# Side-chain swaps in a minibinder for a DUF3630 protein

The target is a DUF3630 family protein from Oceanospirillaceae.

Target sequence: MTEHFPDIEIYIMKADPAAVRQWLQDALQQPLQTLKENAGSHHWQVQVKDNSMDIFLNENAEKNFASLWFKQNLTPWATDLDCGRAAHAALSSEVRCSDSGWQEEHDGDEPGWIKLIRGEEKPFDWV

Starting binder sequence: SPELEREVRAELDKLRAQVRRAERNGASLAEMRRINADLDALRDIVMARLVGPARAYFRGHVQYLLYNIQKLIREKEAAQ

Structure prediction before any mutation:
Amino acid sequence: MTEHFPDIEIYIMKADPAAVRQWLQDALQQPLQTLKENAGSHHWQVQVKDNSMDIFLNENAEKNFASLWFKQNLTPWATDLDCGRAAHAALSSEVRCSDSGWQEEHDGDEPGWIKLIRGEEKPFDWV
Amino acid sequence: SPELEREVRAELDKLRAQVRRAERNGASLAEMRRINADLDALRDIVMARLVGPARAYFRGHVQYLLYNIQKLIREKEAAQ
């Protein structure tokens, strides 16, 4: 199976949009352009080589958690967990993501969740 | 909403069958690109309308099918 999934999503506890934006510009080594911004919803776009990547930050996706979604995975991260590790390292915030086992079918099964907090990775049931 | 989740699951099941059929029997580039476009549209609905565990669950399944159909498209293009 390929190493890069088609898109990435992570959740960041009480994300600061400015900090997330700066982290992403550093990680991608490219400026982010704001295409739209409304009431805690942000749509950024970045050029990676000859392609565009759409990035969506929703500050109120869940109680105390923003969602960060890379619609086309042109990031250096193959999986949600790889991205979550980078976010936690850069922002220190608790990060939640699905585990990195999505390459095989799981008929009817719900995904596992990983919580990244204080430098540790812990599975948990997010209900 | 439970109604939306049922609709998303129905479309997911339909598209999964189409991807599996394309894997087993082959398909034209035009048909595979249509399947890819329908999966993209379903993902847009999931990401716009669902939240929490349901969003992650359906995104994961659509993501897997997108990966598979895009692989078939690349293989067909390389064979031309």
């Amino acid at each position: 199976m390929t190493e890069h999934f088609p898109d990435i999503e992570i959740y960041i506890m009480k994300a600061d949009p400015a900090a997330v934006r700066q982290w992403l510009q550093d990680a991608l080594q490219q400026p982010l352009q704001t295409l739209k911004e409304n009431a805690g919803s942000h749509h950024w776009q970045v050029q990676v080589k000859d392609n565009s990547m759409d990035i969506f930050l929703n500050e109120n996706a869940e109680k105390n958690f923003a969602s960060l979604w890379f619609k086309q995975n042109l990031t250096p991260w193959a999986t949600d967990l790889d991205c979550g590790r980078a976010a936690h390292a850069a922002l220190s915030s608790e990060v939640r993501c699905s585990d990195s086992g999505w390459q095989e079918e799981h008929d009817g099964d719900e995904p596992g969740w990983i919580k990244l907090i204080r430098g540790e990775e812990k599975p948990f049931d997010w209900v | 909403s439970p109604e939306l989740e049922r609709e998303v699951r129905a479309e997911l099941d339909k598209l999964r069958a189409q991807v599996r059929r394309a894997e087993r029997n082959g398909a034209s580039l035009a048909e595979m690109r249509r399947i890819n476009a329908d999966l993209d549209a379903l993902r847009d609905i999931v990401m716009a309308r669902l939240v929490g565990p349901a969003r992650a669950y359906f995104r994961g399944h659509v993501q897997y099918l997108l990966y598979n159909i895009q692989k078939l498209i690349r293989e067909k293009e390389a064979a031309q």

All structures and binding outcomes here come from prediction, and none has been measured.

## Trial 1: D44W

True or false: D44W would boost the binder's affinity for the target.

False; predicted affinity drops, so the starting design remains the baseline, the best design so far. Asp44, on the binder's second helix, forms a salt bridge with target Lys71. Tryptophan instead lies against target Phe56, Trp69 and Lys71, but the added contact apparently cannot replace the charge pair.

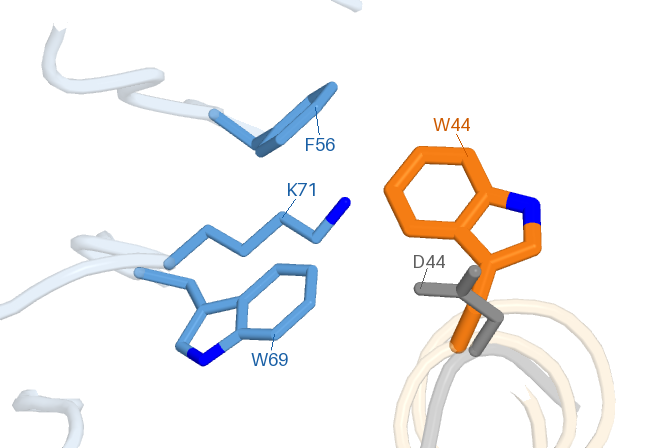
D44W, with the old side chain in gray, the new one in orange, and target Phe56, Trp69 and Lys71 in blue. Here and below, any dashes link polar atoms that lie close in one sampled model; the text counts only contacts that most of the models share.

## Trial 2: R59Y

Is the R59Y variant worth synthesizing if the goal is tighter binding?

No, it is predicted to bind worse. Arg59, on the binder's third helix, forms salt bridges with target Asp7 and Asp80. Tyrosine hydrogen-bonds to target Asp7 and the backbone of Glu9, but this acidic patch probably prefers a positive charge.

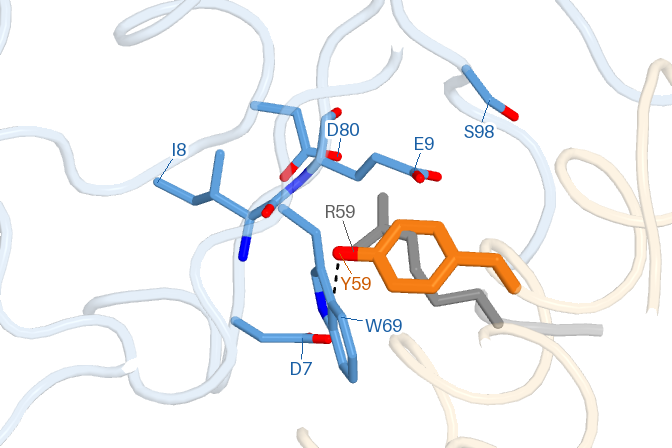
R59Y among target Asp7, Glu9 and Asp80.

## Trial 3: M47A

Does M47A leave the binder worse than the baseline?

Yes, predicted binding is far worse. Met47, on the binder's second helix, rests against target Trp69, and alanine is probably too short to cover that ring. The variant cannot be placed reliably on the target, so this inference rests on the old contact alone.

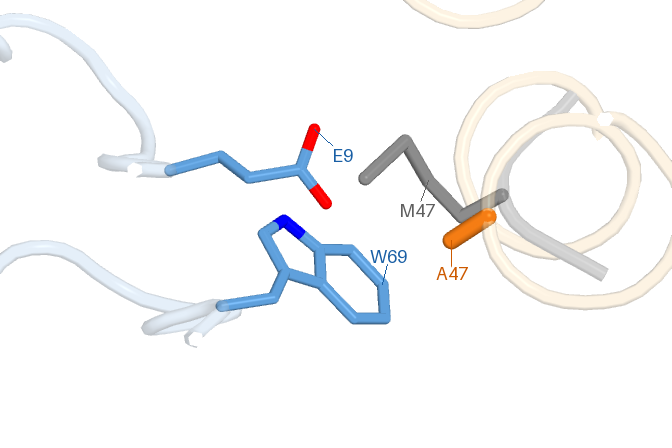
M47A with target Glu9 and Trp69.

## Trial 4: Q70R

Does Q70R weaken the interaction between binder and target?

No, the modelled interaction tightens, and Q70R joins the baseline. Gln70, on the binder's third helix, has no lasting target contact, and arginine only grazes target Pro6. Elsewhere, binder Arg16 settles against target Glu105. These small changes do not clearly explain the gain.

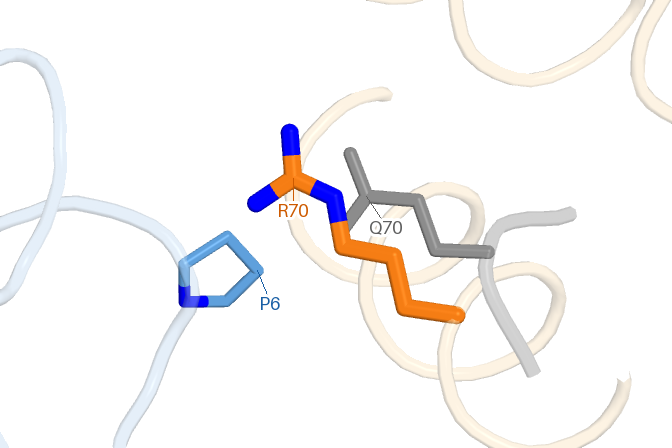
Q70R near target Pro6.

## Trial 5: Q63Y

True or false: Q63Y would raise affinity.

False; computed affinity falls sharply. Gln63, on the binder's third helix, fits against target Phe5 and Pro6 and hydrogen-bonds to Asp7. Tyrosine touches target Pro6 and Asp7 but bonds to the backbone of Lys71. Binder Arg43 loses its own bond to that backbone and its salt bridge with target Asp7, ending up near Lys71's like charge. The bulky ring seems to disrupt a neighboring polar network.

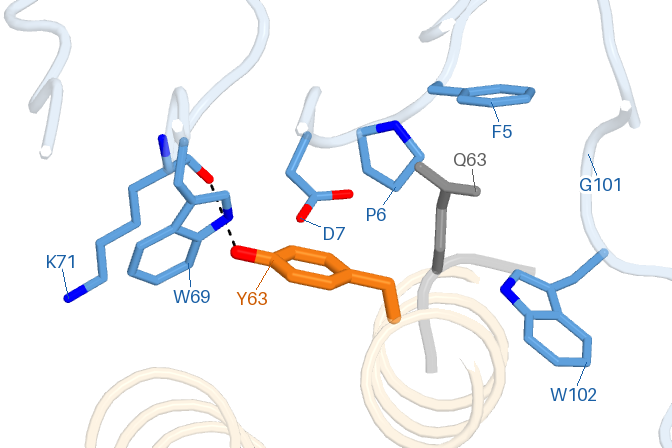
Q63Y with target Phe5, Pro6, Asp7 and Lys71.

## Trial 6: D44V

Would D44V be worth making for a tighter binder?

No, it is expected to bind far worse. Valine gives up binder Asp44's salt bridge to target Lys71 and finds no stable partner. The binder also shifts, and its Arg16 and Arg20 lose their salt bridges to target Glu105. Together with D44W, this suggests that the negative charge matters.

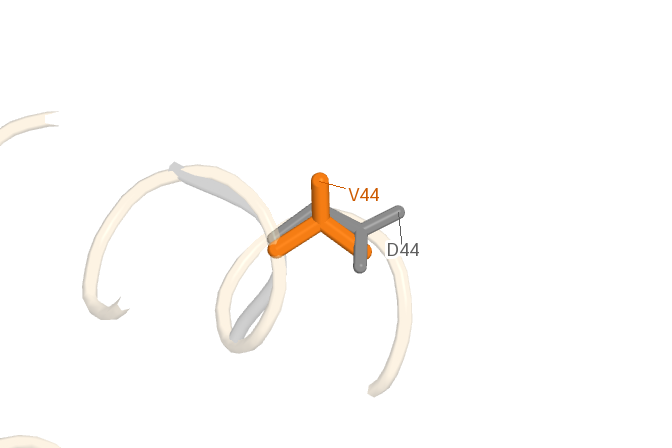
D44V, with the old binder laid onto the new pose and no target residue close enough to draw.

## Trial 7: R9K

Is the binder worse than the baseline after R9K?

No, it is predicted to bind about the same, and the swap is not kept. Neither arginine nor lysine holds a target contact from this spot on the binder's first helix, which probably explains the tolerance.

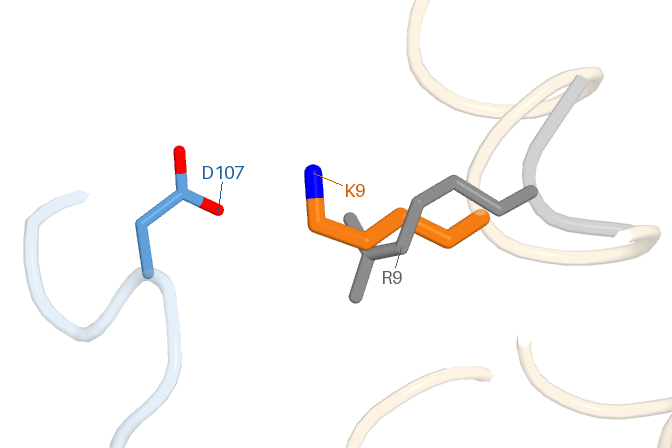
R9K with target Asp107.

## Trial 8: R55F

Does R55F loosen the binder's hold on the target?

Yes, the predicted interaction is much weaker. Arg55, early in the binder's third helix, forms a salt bridge with target Glu9. Phenylalanine has no charge to offer, a plausible cause, although the variant yields no trustworthy pose in which to check its contacts.

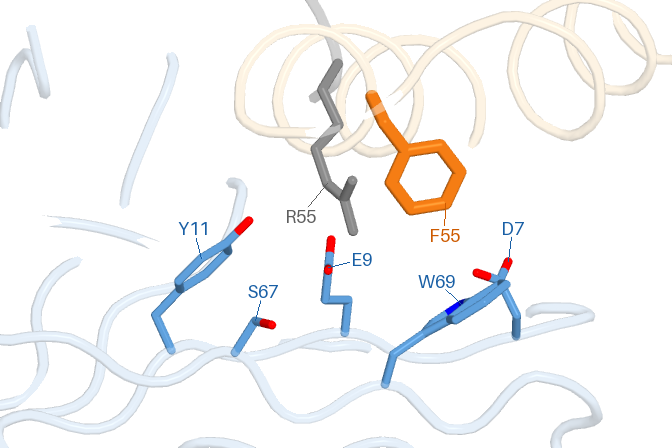
R55F with target Glu9, Tyr11 and Trp69.

## Trial 9: G52L

True or false: G52L would increase affinity.

True, predicted affinity rises, and the baseline becomes Q70R+G52L. Gly52, in the loop before the binder's third helix, only brushes target Glu62. Leucine nestles among target Tyr11, Glu62, Trp113, Trp126 and Val127, and its backbone hydrogen-bonds to Glu62. Binder Pro53 also reaches target Val127. The gain likely comes from covering a largely aromatic patch that glycine leaves bare.

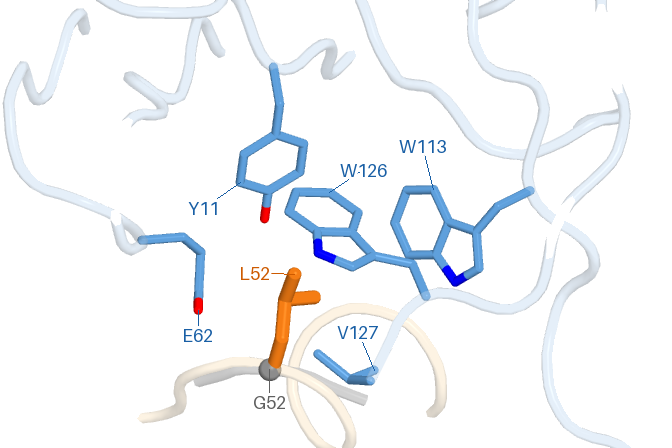
G52L among target Tyr11, Glu62, Trp113, Trp126 and Val127.

## Trial 10: Y67L

Does Y67L merit synthesis as a route to tighter binding?

Probably not; modelled binding looks unchanged, so tyrosine stays. Tyr67, on the binder's third helix, touches and hydrogen-bonds to target Glu3, whereas leucine leans on target Trp102. One contact may simply offset the other.

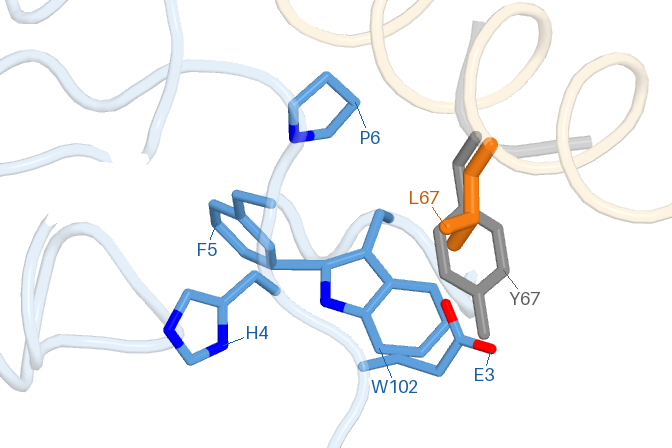
Y67L with target Glu3, Pro6 and Trp102.

## Trial 11: R55K

Does R55K make this a poorer binder than the baseline?

Yes, it is predicted to bind worse. Lysine keeps the salt bridge to target Glu9 and adds a hydrogen bond to Tyr11, so the local contacts do not explain the drop. The cost may lie elsewhere: binder Arg59 loses its bond to the backbone of target Asp7, and binder Arg16 its salt bridge to target Glu105.

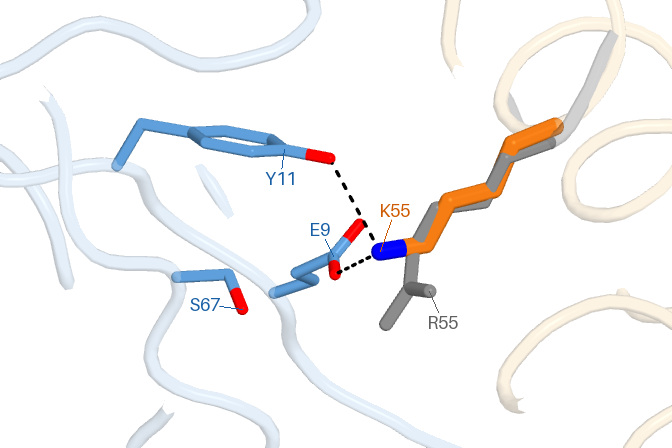
R55K beside target Glu9, Tyr11 and Ser67.

## Trial 12: H61R

Does H61R weaken the interaction?

No, the computed interaction is essentially unaffected, and the baseline stands. His61, on the binder's third helix, skims target His106. Arginine lies against target Glu105 without forming a salt bridge, so its charge seems to go unused.

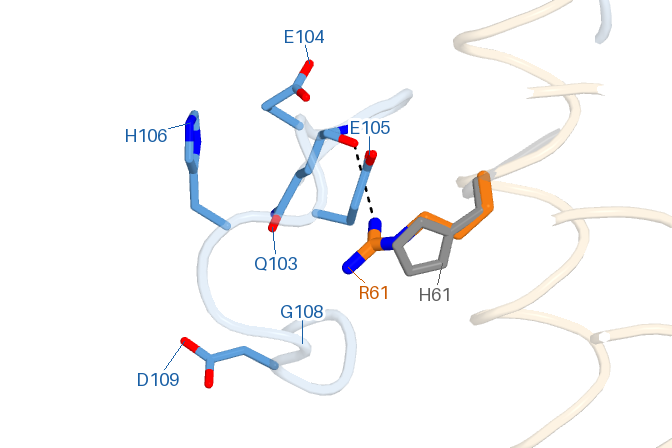
H61R near target Glu105 and His106.

## Trial 13: L65N

True or false: L65N would improve affinity.

False; predicted affinity stays level, and leucine remains. Neither side chain engages the target consistently from this position on the binder's third helix. Binder Arg16 gains a salt bridge to target Asp107, with no evident benefit.

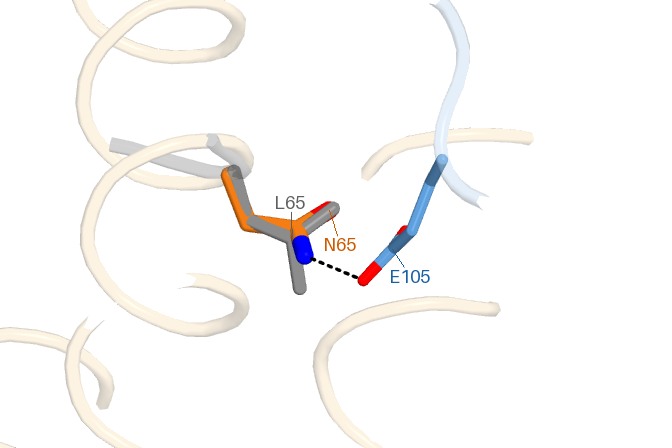
L65N with target Glu105.

## Trial 14: L65H

Is L65H worth making if tighter binding is the aim?

Probably not; predicted binding is much the same, and the baseline holds. Like leucine and asparagine, histidine makes no persistent target contact, suggesting that binder position 65 contributes little to the interface.

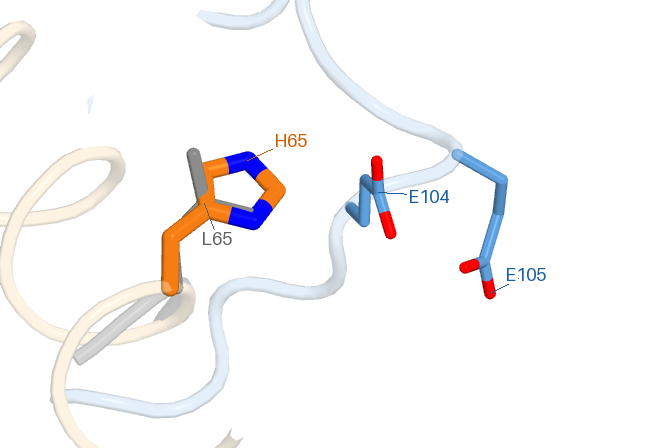
L65H with target Glu104 and Glu105.

## Trial 15: Q63S

Is the Q63S variant a worse binder than the baseline?

No, it is predicted to bind better, making Q70R+G52L+Q63S the baseline. Binder Gln63 touches target Phe5 and Pro6 and bonds to the backbones of Asp7 and Trp102. Serine keeps the Phe5 contact and hydrogen-bonds to Asp7, while binder Tyr64 now reaches target Phe5. The gain comes even though binder Arg16 lets go of target Glu105. Set beside Q63Y, this suggests a tight space suited to a small polar residue.

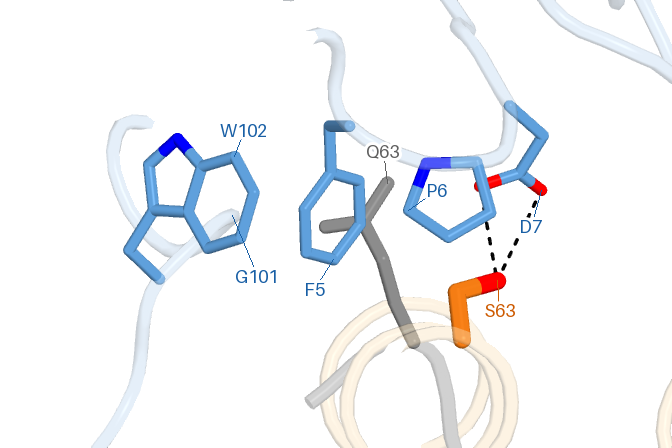
Q63S with target Phe5, Pro6, Asp7 and Trp102.

## Trial 16: Y64L

Is the interaction weaker with Y64L?

No, it is essentially unchanged in the prediction, and the swap is set aside. At this position on the binder's third helix, both tyrosine and leucine sit against target Phe5, Trp102, Gln103 and Glu104. Covering that surface apparently does not require a ring.

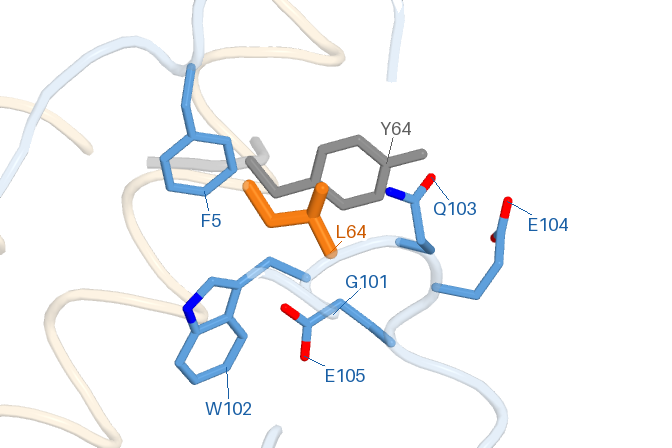
Y64L against target Phe5, Trp102, Gln103 and Glu104.

## Trial 17: R55K

True or false: R55K would boost affinity now that the baseline carries Ser63.

False; modelled affinity stays level, so arginine is retained. Both side chains form a salt bridge with target Glu9 and a hydrogen bond with Tyr11. Unlike in trial 11, no contacts are lost elsewhere, which may be why lysine is tolerated here.

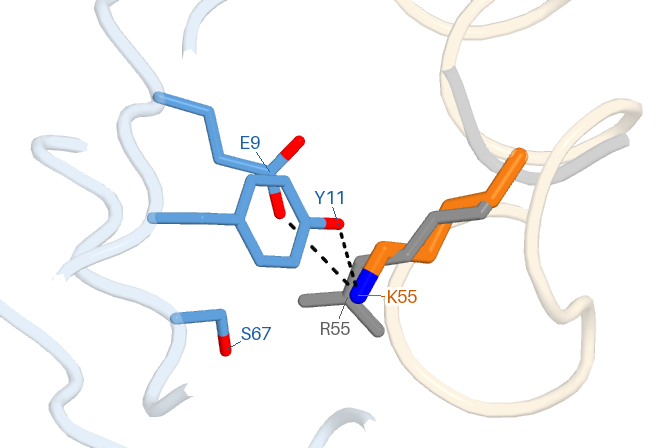
R55K with target Glu9, Tyr11 and Ser67.

## Trial 18: R20Y

For tighter binding, is R20Y worth synthesizing?

Probably not; computed binding looks the same, and the baseline is unchanged. Arg20, on the binder's first helix, pairs with target Glu105 in the starting design but has no regular partner in this baseline. Tyrosine finds none either, so there seems little to gain or lose.

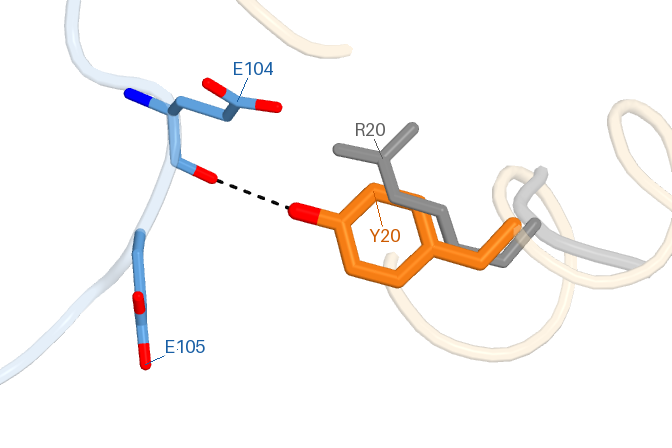
R20Y with target Glu104 and Glu105.

## Trial 19: Y67W

Does the binder fall behind the baseline with Y67W?

No, it is expected to bind about as well, and the swap is not adopted. Binder Tyr67 touches target Glu3, Pro6 and Trp102, while tryptophan keeps only Pro6. As with Y67L, the exact contacts seem to matter little.

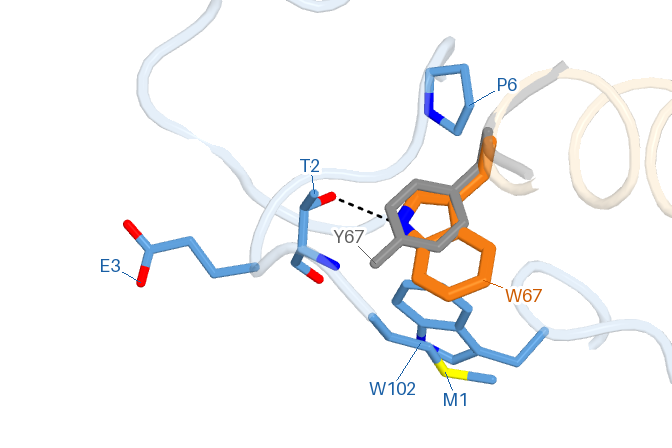
Y67W with target Glu3, Pro6 and Trp102.

## Which design comes out best?

The best is G52L+Q63S+Q70R, which has a confidently modelled interface and is predicted to bind far better than the starting design.

Final binder sequence: SPELEREVRAELDKLRAQVRRAERNGASLAEMRRINADLDALRDIVMARLVLPARAYFRGHVSYLLYNIRKLIREKEAAQ

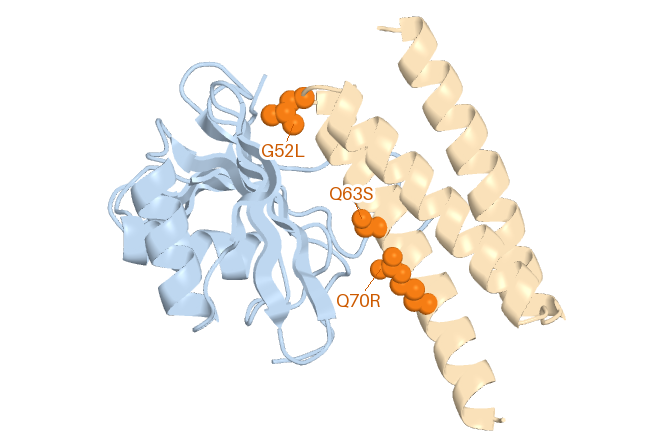
The final complex, with the target in pale blue, the binder in pale orange, and the G52L, Q63S and Q70R side chains as orange spheres.

## What does this target want from a binder?

The predictions favor an interface carried by the binder's second and third helices and the loop between them. They reward matched charges: binder Asp44 opposite target Lys71, binder Arg55 opposite target Glu9, and binder Arg59 opposite target Asp7 and Asp80. Arginine is the safer choice at 55, since lysine matches it in only one setting. Binder Arg43 also pairs with target Asp7, though no swap tests it.

They also favor hydrophobic side chains on the target's aromatic surfaces, with binder Met47 on target Trp69 and binder Leu52 among target Tyr11, Trp113 and Trp126. Binder position 63 does best with a small polar serine, and arginine helps at 70 for unclear reasons. Positions 64 and 67 accept the other large hydrophobic residues tried, while the swaps at 9, 20, 61 and 65 change little.

The predictions argue against uncharged replacements at binder positions 44, 55 and 59, trimming Met47 to alanine, and a bulky ring at 63.